# Exploring an antibody interface with a bacterial RNA-binding protein

The target is an RNA-binding protein from Negativicoccus succinicivorans.

Target sequence: MLTNQQKKFLQKLAMNIDPVVQIGKNGLEDTVIESARKAIAKRELIKVKIHQNSPAEKEETMNVLASALHAEKVQQIGGTGVFFRAKEKDSKIELPES

Starting antibody Fv, numbered sequentially along each chain: VH: QITLKESGPTLVKPTQTLTLTCTFSGFSLTNSNIEVSWIRQPPGKALEWLASIHPYINNSNNPSLKSRLTVTKDTSKNQVVLTMTNMDPVDTATYYCARSNFVNGLSSTFDIWGQGTLVTVSS VL: DIQMTQSPSSLSTSVGDRVTITCRASQDIYDIFAWYQQKPGKAPKLLIYATSNLQSGVASRFSGSGSGTDFTFTISSLQPEDVATYFCQQEFSRPLTFGQGTKLEIK

Folding the sequences together gives this model.
């Protein structure tokens, strides 16, 4: 569980990350979830973009994705979500102390 | 209390279409954290995942059975229906429906199962 | 498809013994992995999810560990009610796949 300071740190890191996964008009497909799982397992911190749907649907889709990734949603601005899951071993992202 | 129960025919002839209904209570498929899946187990063999249904996720079916499987839902009746065409004796198995709850990181991990129904495919 | 190779296929041991079952994935599945218990004539019961997290209501003698391709399930002290078949499952990629099972018996 991330502290507010750790979330802000991750949000700063994510400012210059390009989305690695796009969600189009077909919505959240199992192939999209698989791609996101591979990406977050390697990168620990990823950005995802949704191009369609109402704000409420975008938020719900991102929450479902966070659960499917076993990840924390550290930010969502409109159709852009940022997700973090630390590797159990050899993590490349060192979180600040509380 | 959360339950799922499979219902449908227990004996099917080769080439016929199997229709199984999963009736559940204690949760709803309008809840975006819930996924219901069909899984089968041939006697003495490993479990085989067949298909899943979710309010928002567009799931593929198991590719080994892809063209034979259709899964539909009736959220007002709390039901999920599996249709499987062109049944063969190798499809003899116990068929389960099971729930995944994405809250607490249980996506695609089945925390609640129905009791199962044995479907025998025989001439 | 990701194959899950489970070993041993069967195991017979005594009450109080430590039991270890292993499962190997044909490719890296990170920590996206679960263990189930199945008694004869019953549906599977989830014991452990995300490799090492104990499902609510599951006895603390059950545990899991591993990552990547190699995973271990342990019963620290075997009880009579633990006689069952145990299955591993990967949830990383579809189709979801299960191990062939380990039948656990008491001598």
């Amino acid at each position: 569980m991330l502290t507010n300071q750790q979330k802000k740190f991750l949000q700063k890191l994510a400012m210059n990350i390009d989305p690695v996964v796009q969600i189009g008009k077909n919505g959240l497909e199992d192939t999209v979830i698989e791609s996101a799982r591979k990406a977050i397992a390697k990168r620990e911190l990823i950005k995802v973009k949704i191009h369609q749907n109402s704000p409420a649907e975008k938020e719900e889709t991102m929450n479902v994705l966070a659960s499917a990734l076993h990840a924390e949603k550290v930010q969502q601005i409109g159709g852009t979500g940022v997700f973090f899951r630390a590797k159990e071993k050899d993590s490349k992202i060192e979180l600040p102390e509380s | 209390q959360i339950t799922l129960k499979e219902s449908g025919p227990t004996l099917v002839k080769p080439t016929q279409t199997l229709t199984l209904t999963c009736t559940f209570s204690g949760f709803s498929l309008t809840n975006s954290n819930i996924e219901v899946s069909w899984i089968r187990q041939p006697p003495g063999k490993a479990l085989e995942w067949l298909a899943s249904i979710h309010p928002y996720i567009n799931n593929s079916n198991n590719p080994s059975l892809k063209s034979r499987l259709t899964v539909t839902k009736d959220t007002s009746k709390n039901q999920v229906v599996l249709t499987m065409t062109n049944m063969d004796p190798v499809d003899t198995a116990t068929y389960y429906c099971a729930r995944s709850n994405f809250v607490n990181g249980l996506s695609s991990t089945f925390d609640i199962w129905g009791q199962g129904t044995l479907v025998t495919v025989s001439s | 498809d990701i194959q899950m190779t489970q070993s041993p296929s069967s195991l017979s041991t005594s009450v109080g013994d430590r039991v270890t079952i292993t499962c190997r994935a044909s490719q890296d599945i990170y920590d996206i992995f679960a263990w189930y218990q199945q008694k004869p004539g019953k549906a599977p019961k989830l014991l452990i999810y995300a490799t090492s997290n104990l499902q609510s209501g599951v006895a603390s003698r059950f545990s899991g560990s591993g990552s990547g391709t190699d995973f271990t399930f342990t019963i620290s002290s075997l009880q009579p009610e633990d006689v069952a078949t145990y299955f591993c499952q990967q949830e990383f990629s579809r189709p979801l796949t299960f191990g062939q099972g380990t039948k656990l018996e008491i001598k």

All structures and binding outcomes here are computer predictions, not laboratory measurements.

## Candidate 1

Q: Heavy-chain Tyr56 in CDR-H2 packs against and hydrogen-bonds to target Glu60, while heavy-chain Phe102 in CDR-H3 rests on target Val64 and Ser67. What does Tyr56His/Phe102His do?

A: The predicted effect is strongly negative, and no reliable bound structure emerges. Histidine may be too small or polar at either site, but the paired substitutions cannot show which. The starting design remains the running best.

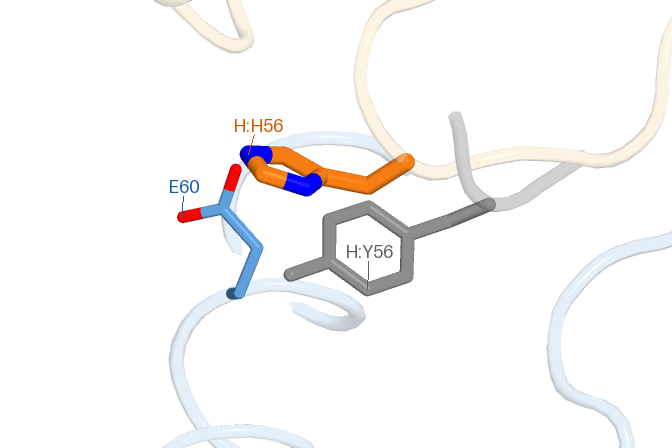
Heavy-chain Tyr56His near target Glu60, with the old side chain gray, the new one orange and the target blue. Dashes in these pictures mark polar contacts in a single prediction; only those that persist from model to model count as bonds in the text.

## Candidate 2

Q: Light-chain Ser93 in CDR-L3 touches and hydrogen-bonds to target Glu34. How does Ser93Arg fare?

A: Its predicted effect is negative, and the antibody's placement becomes uncertain. Arginine complements glutamate in charge, but it may be too long for the space serine occupies.

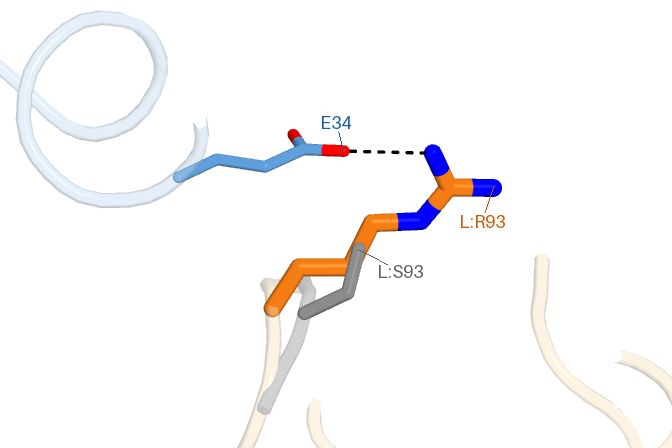
Light-chain Ser93Arg beside target Glu34.

## Candidate 3

Q: Heavy-chain Ser107 in CDR-H3 hydrogen-bonds to target Arg37. What follows from Ser107Pro?

A: A large negative effect is predicted, with no dependable model of the complex. Proline lacks a hydroxyl and restricts the backbone, so it could both remove the bond and distort the loop.

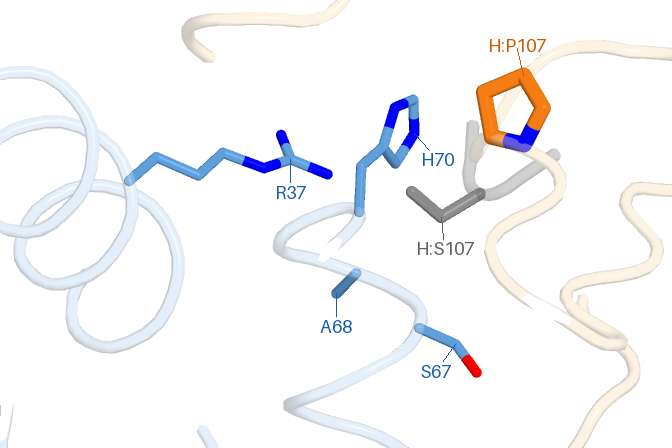
Heavy-chain Ser107Pro laid onto the earlier design's pose, with target Arg37, Ser67, Ala68 and His70.

## Candidate 4

Q: Heavy-chain Tyr56 offers target Glu60 both packing and a hydrogen bond. What happens with Tyr56Ser alone?

A: The predicted effect is strongly negative, and the binding arrangement is unresolved. Serine keeps a hydroxyl but is probably too short to supply the same contact.

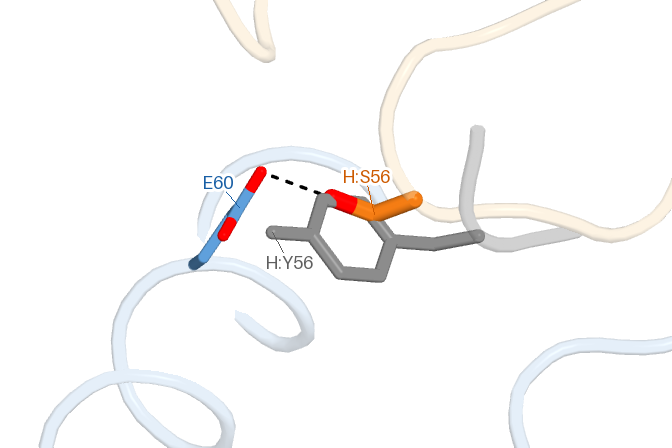
Heavy-chain Tyr56Ser near target Glu60.

## Candidate 5

Q: Heavy-chain Ser108 in CDR-H3 only grazes target Arg37. What does Ser108Trp change?

A: The predicted effect is positive, making this the running best. Tryptophan lies against target Arg37, and heavy-chain Asn59 gains a hydrogen bond to target Asp30. The broad ring plausibly covers helix surface that serine cannot reach.

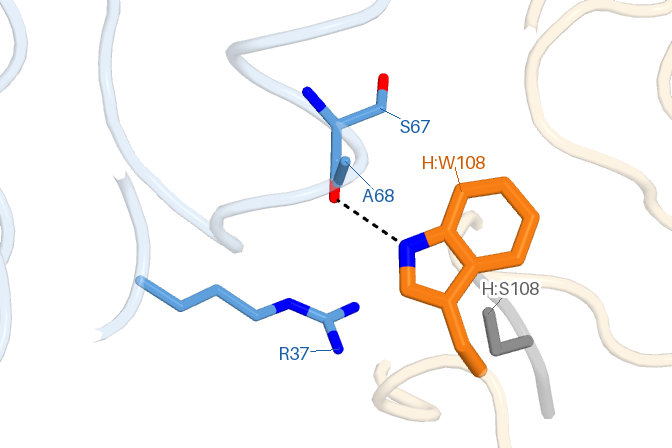
Heavy-chain Ser108Trp with target Arg37, Ser67 and Ala68.

## Candidate 6

Q: Light-chain Ile32 in CDR-L1 also leans on target Arg37. How does Ile32Tyr compare?

A: It has a positive predicted effect and joins the running best. Tyrosine keeps that contact, reaches target His70 and hydrogen-bonds to target Arg85, whose salt bridge with light-chain Asp31 reappears. A ring with a polar tip seems suited to this patch because it can pack and bond at once.

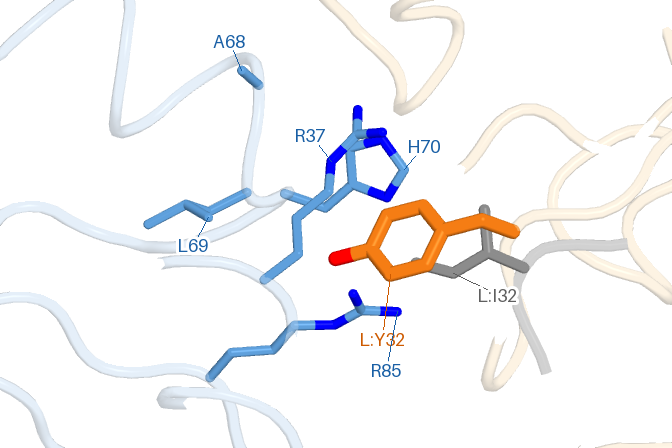
Light-chain Ile32Tyr among target Arg37, Leu69, His70 and Arg85.

## Candidate 7

Q: Heavy-chain Leu106 in CDR-H3 brushes target His70. What comes of Leu106Ser?

A: The predicted effect is neutral, so leucine stays. Serine makes equally faint contact, suggesting that this side chain contributes little to the interface.

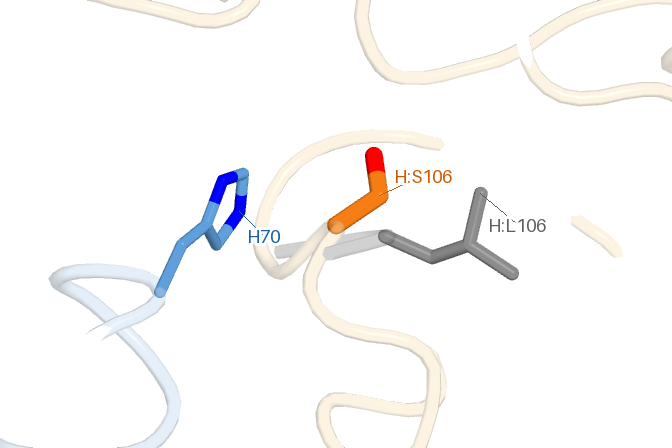
Heavy-chain Leu106Ser near target His70.

## Candidate 8

Q: In the running best, heavy-chain Tyr56 rests against target Glu60, and heavy-chain Asn58 shares a backbone hydrogen bond with target Leu28. What does Tyr56Arg/Asn58Val do?

A: Together they have a positive predicted effect, and both are carried forward. Arginine forms salt bridges with target Glu57 and Glu60 and a backbone bond with target Leu28. Valine keeps its position's backbone bond and adds packing against target Gly27 and Glu29. Charge pairing, a closer fit to the target loop, or both could be responsible.

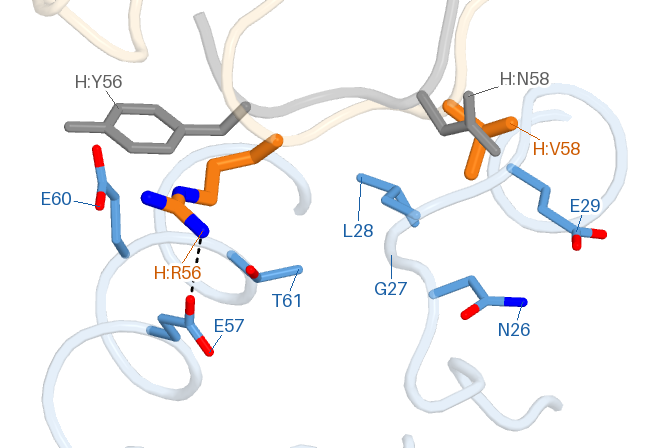
Heavy-chain Tyr56Arg/Asn58Val with target Gly27, Leu28, Glu29, Glu57 and Glu60.

## Candidate 9

Q: Heavy-chain Arg56 now pairs with target Glu57 and Glu60. What if Arg56Tyr restores the ring while heavy-chain Val58 remains?

A: The prediction is essentially unchanged, and the running best keeps arginine. Tyrosine retains the backbone bond to target Leu28 and packs against target Glu57, Glu60 and Val64. The salt bridges thus appear replaceable, pointing to heavy-chain Asn58Val as the likelier source of the previous gain.

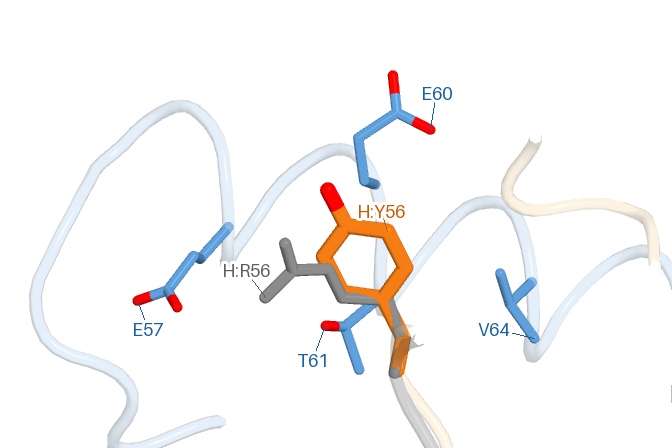
Heavy-chain Arg56Tyr with target Glu57, Glu60, Thr61 and Val64.

## Candidate 10

Q: Light-chain Glu91 in CDR-L3 hydrogen-bonds to target Arg37 through its backbone. What is the effect of Glu91Ala?

A: The predicted effect is positive, and alanine enters the running best. The backbone bond persists, while heavy-chain Ser107 trades packing against target Ala68 for a hydrogen bond to target His70. Alanine adds no contact of its own, so the benefit may be indirect, perhaps from letting neighboring loops settle differently.

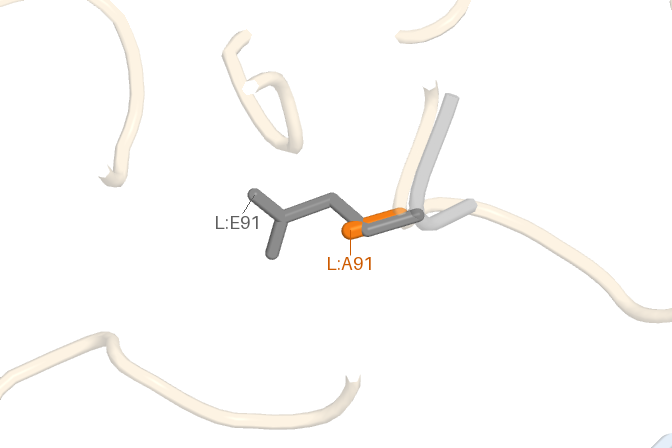
Light-chain Glu91Ala, with no target residue close enough to draw.

## Candidate 11

Q: Light-chain Tyr32 packs against target Arg37 and His70, and hydrogen-bonds to target Arg85 and the backbone of target Leu69. How does Tyr32Gln fare?

A: A negative effect is predicted, so tyrosine stays. Glutamine only skims target Arg37 and Arg85, and several contacts shift elsewhere. Polarity alone apparently cannot replace the ring's surface and reach.

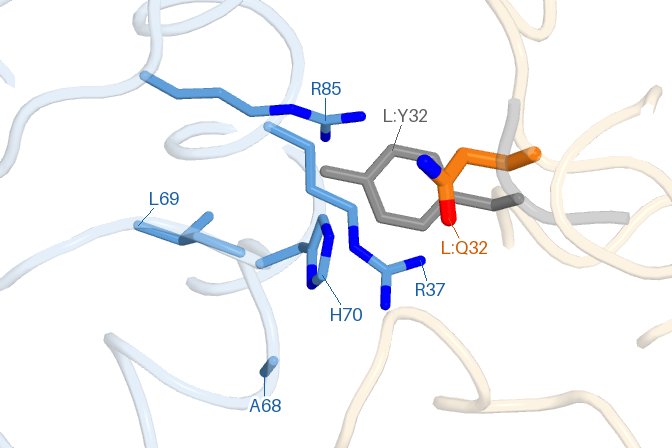
Light-chain Tyr32Gln among target Arg37, Leu69, His70 and Arg85.

## Candidate 12

Q: Heavy-chain Trp108 now sits against target Asp30 and Ile33. What happens with Trp108Phe?

A: The predicted effect is neutral, and tryptophan is retained. Phenylalanine packs against target Ile33 and Arg37. Either aromatic ring seems able to cover this stretch of helix, although the exact partners vary.

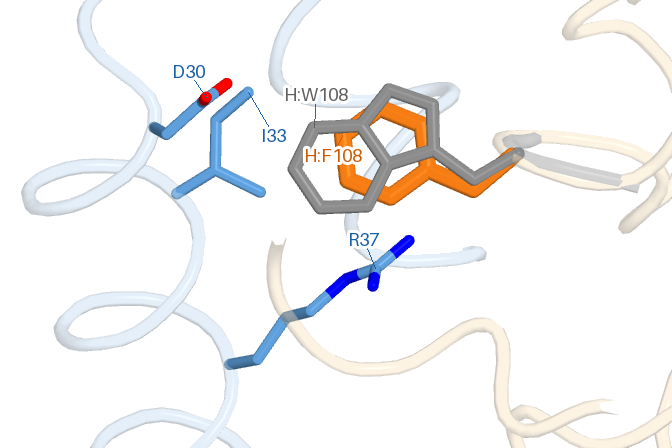
Heavy-chain Trp108Phe with target Asp30, Ile33 and Arg37.

## Candidate 13

Q: Light-chain Arg94 in CDR-L3 lies against target Asp30 and forms a salt bridge with it. What does Arg94Asp do?

A: Its predicted effect is strongly negative, leaving no trustworthy bound arrangement. The likely cause is that an attractive charge pair becomes two acids that repel each other.

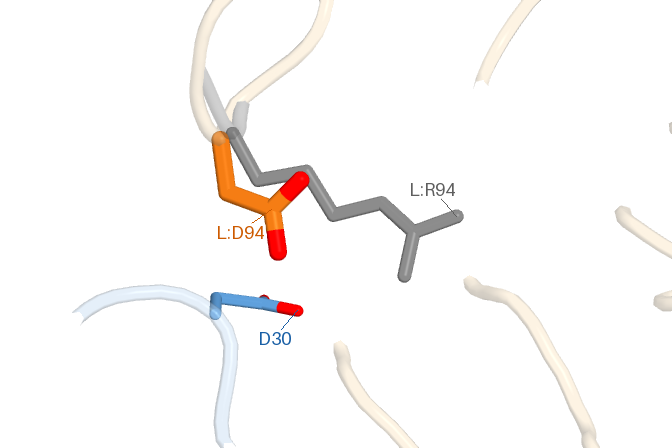
Light-chain Arg94Asp laid onto the earlier design's pose, beside target Asp30.

## Candidate 14

Q: Starting again from light-chain Arg94 and its salt bridge to target Asp30, what does Arg94Lys do?

A: The prediction hardly moves, so arginine remains. Lysine preserves the packing and salt bridge, and its backbone bonds to target Glu34. Together with the aspartate result, this suggests that positive charge matters more than which basic residue supplies it.

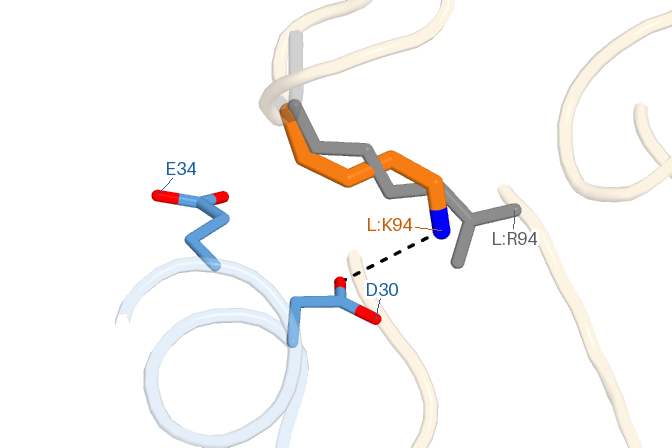
Light-chain Arg94Lys with target Asp30 and Glu34.

## Candidate 15

Q: Light-chain Phe92 in CDR-L3 spans target Glu34, Arg37 and Lys38, and its backbone bonds to that arginine. How does Phe92Val compare?

A: The predicted effect is large and negative. Valine scarcely reaches target Glu34 and Arg37, and heavy-chain Arg56 loses its backbone bond to target Leu28. Long charged side chains have hydrocarbon stems, which a broad ring probably covers much better than a short branch.

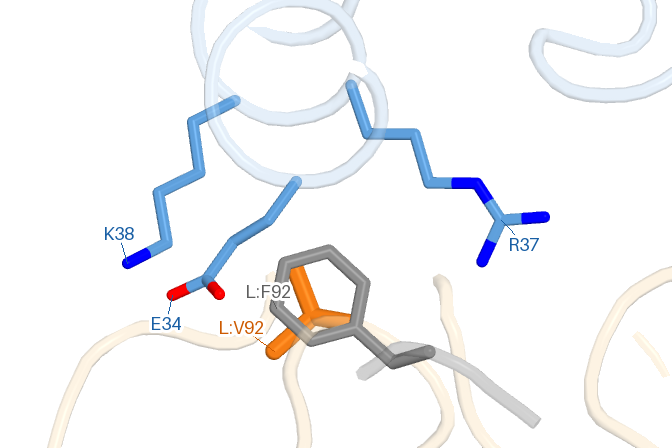
Light-chain Phe92Val with target Glu34, Arg37 and Lys38.

## Candidate 16

Q: Heavy-chain Ser60 in CDR-H2 hydrogen-bonds to target Asp30. What follows from Ser60Gly?

A: A neutral effect is predicted, and serine stays. Glycine makes no lasting target contact. Heavy-chain Trp108 also leaves target Asp30, while heavy-chain Arg56 gains contact with target Thr61. The serine's bond appears dispensable.

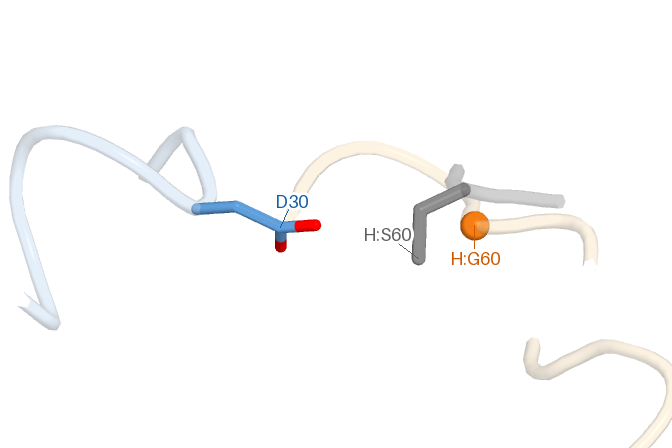
Heavy-chain Ser60Gly near target Asp30.

## Candidate 17

Q: Heavy-chain Arg56 forms salt bridges with target Glu57 and Glu60, touches target Val64 and shares a backbone bond with target Leu28. What does Arg56His change?

A: The predicted effect is neutral, leaving arginine in place. Histidine keeps the backbone bond and both packs against and hydrogen-bonds to target Glu60 and Thr61, which may offset the lost salt bridges. This casts suspicion on heavy-chain Phe102His in the first candidate, though the surrounding sequence has since changed.

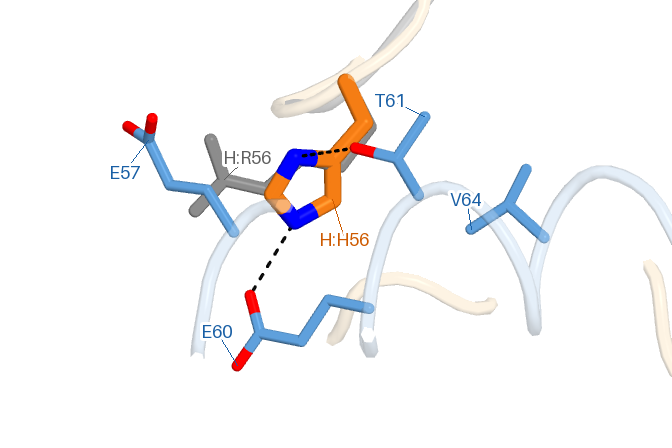
Heavy-chain Arg56His with target Glu57, Glu60, Thr61 and Val64.

## Candidate 18

Q: Heavy-chain Ser32 in CDR-H1 touches and hydrogen-bonds to target Glu60. How does Ser32Glu fare?

A: No clear effect is predicted, and serine is kept. The new glutamate sits near the like charge of target Glu60, yet packs against it and target Val64. Added packing may balance the repulsion.

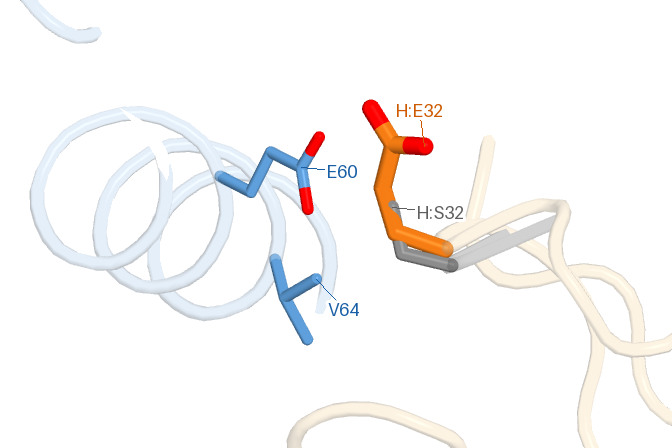
Heavy-chain Ser32Glu with target Glu60 and Val64.

## What the predictions favor

The overall best is candidate 10, carrying heavy-chain Tyr56Arg/Asn58Val/Ser108Trp and light-chain Ile32Tyr/Glu91Ala. Relative to the start, the predicted effect is strongly positive, and the interface is modelled with confidence.

Final sequence: VH: QITLKESGPTLVKPTQTLTLTCTFSGFSLTNSNIEVSWIRQPPGKALEWLASIHPRIVNSNNPSLKSRLTVTKDTSKNQVVLTMTNMDPVDTATYYCARSNFVNGLSWTFDIWGQGTLVTVSS VL: DIQMTQSPSSLSTSVGDRVTITCRASQDIYDYFAWYQQKPGKAPKLLIYATSNLQSGVASRFSGSGSGTDFTFTISSLQPEDVATYFCQQAFSRPLTFGQGTKLEIK

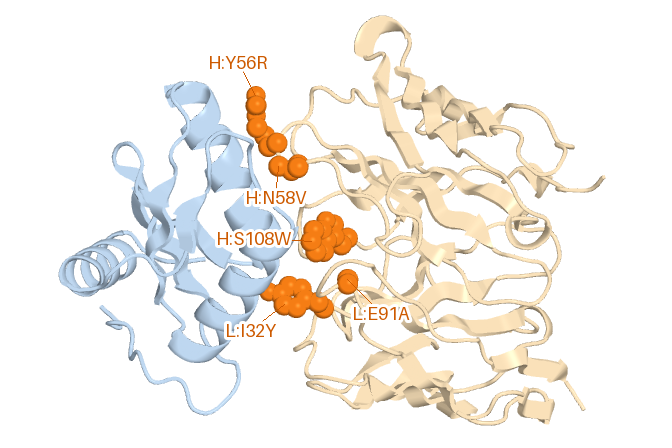
The whole final complex, with the target pale blue, the antibody pale orange and side chains that differ from the start as orange spheres.

The predictions favor aromatic rings around the target helix bearing Arg37: phenylalanine at light-chain 92, tyrosine at light-chain 32, and tryptophan or phenylalanine at heavy-chain 108. Target Arg37 also hydrogen-bonds to heavy-chain Ser107 and the CDR-L3 backbone, where alanine is preferred to glutamate at light-chain 91. Opposite target Asp30, light-chain 94 favors arginine or lysine.

In CDR-H2, valine appears to suit heavy-chain 58, alongside the target loop around Leu28. With that valine present, heavy-chain 56 accepts arginine, tyrosine or histidine, all large enough to reach target Glu60. Heavy-chain Phe102 seems worth keeping against target Val64 and Ser67, although it is never varied alone. Heavy-chain 32, 60 and 106 each tolerate the substitution tried.

The predictions argue against serine at heavy-chain 56 and proline at heavy-chain 107. On the light chain, they disfavor glutamine at 32, valine at 92, arginine at 93 and aspartate at 94.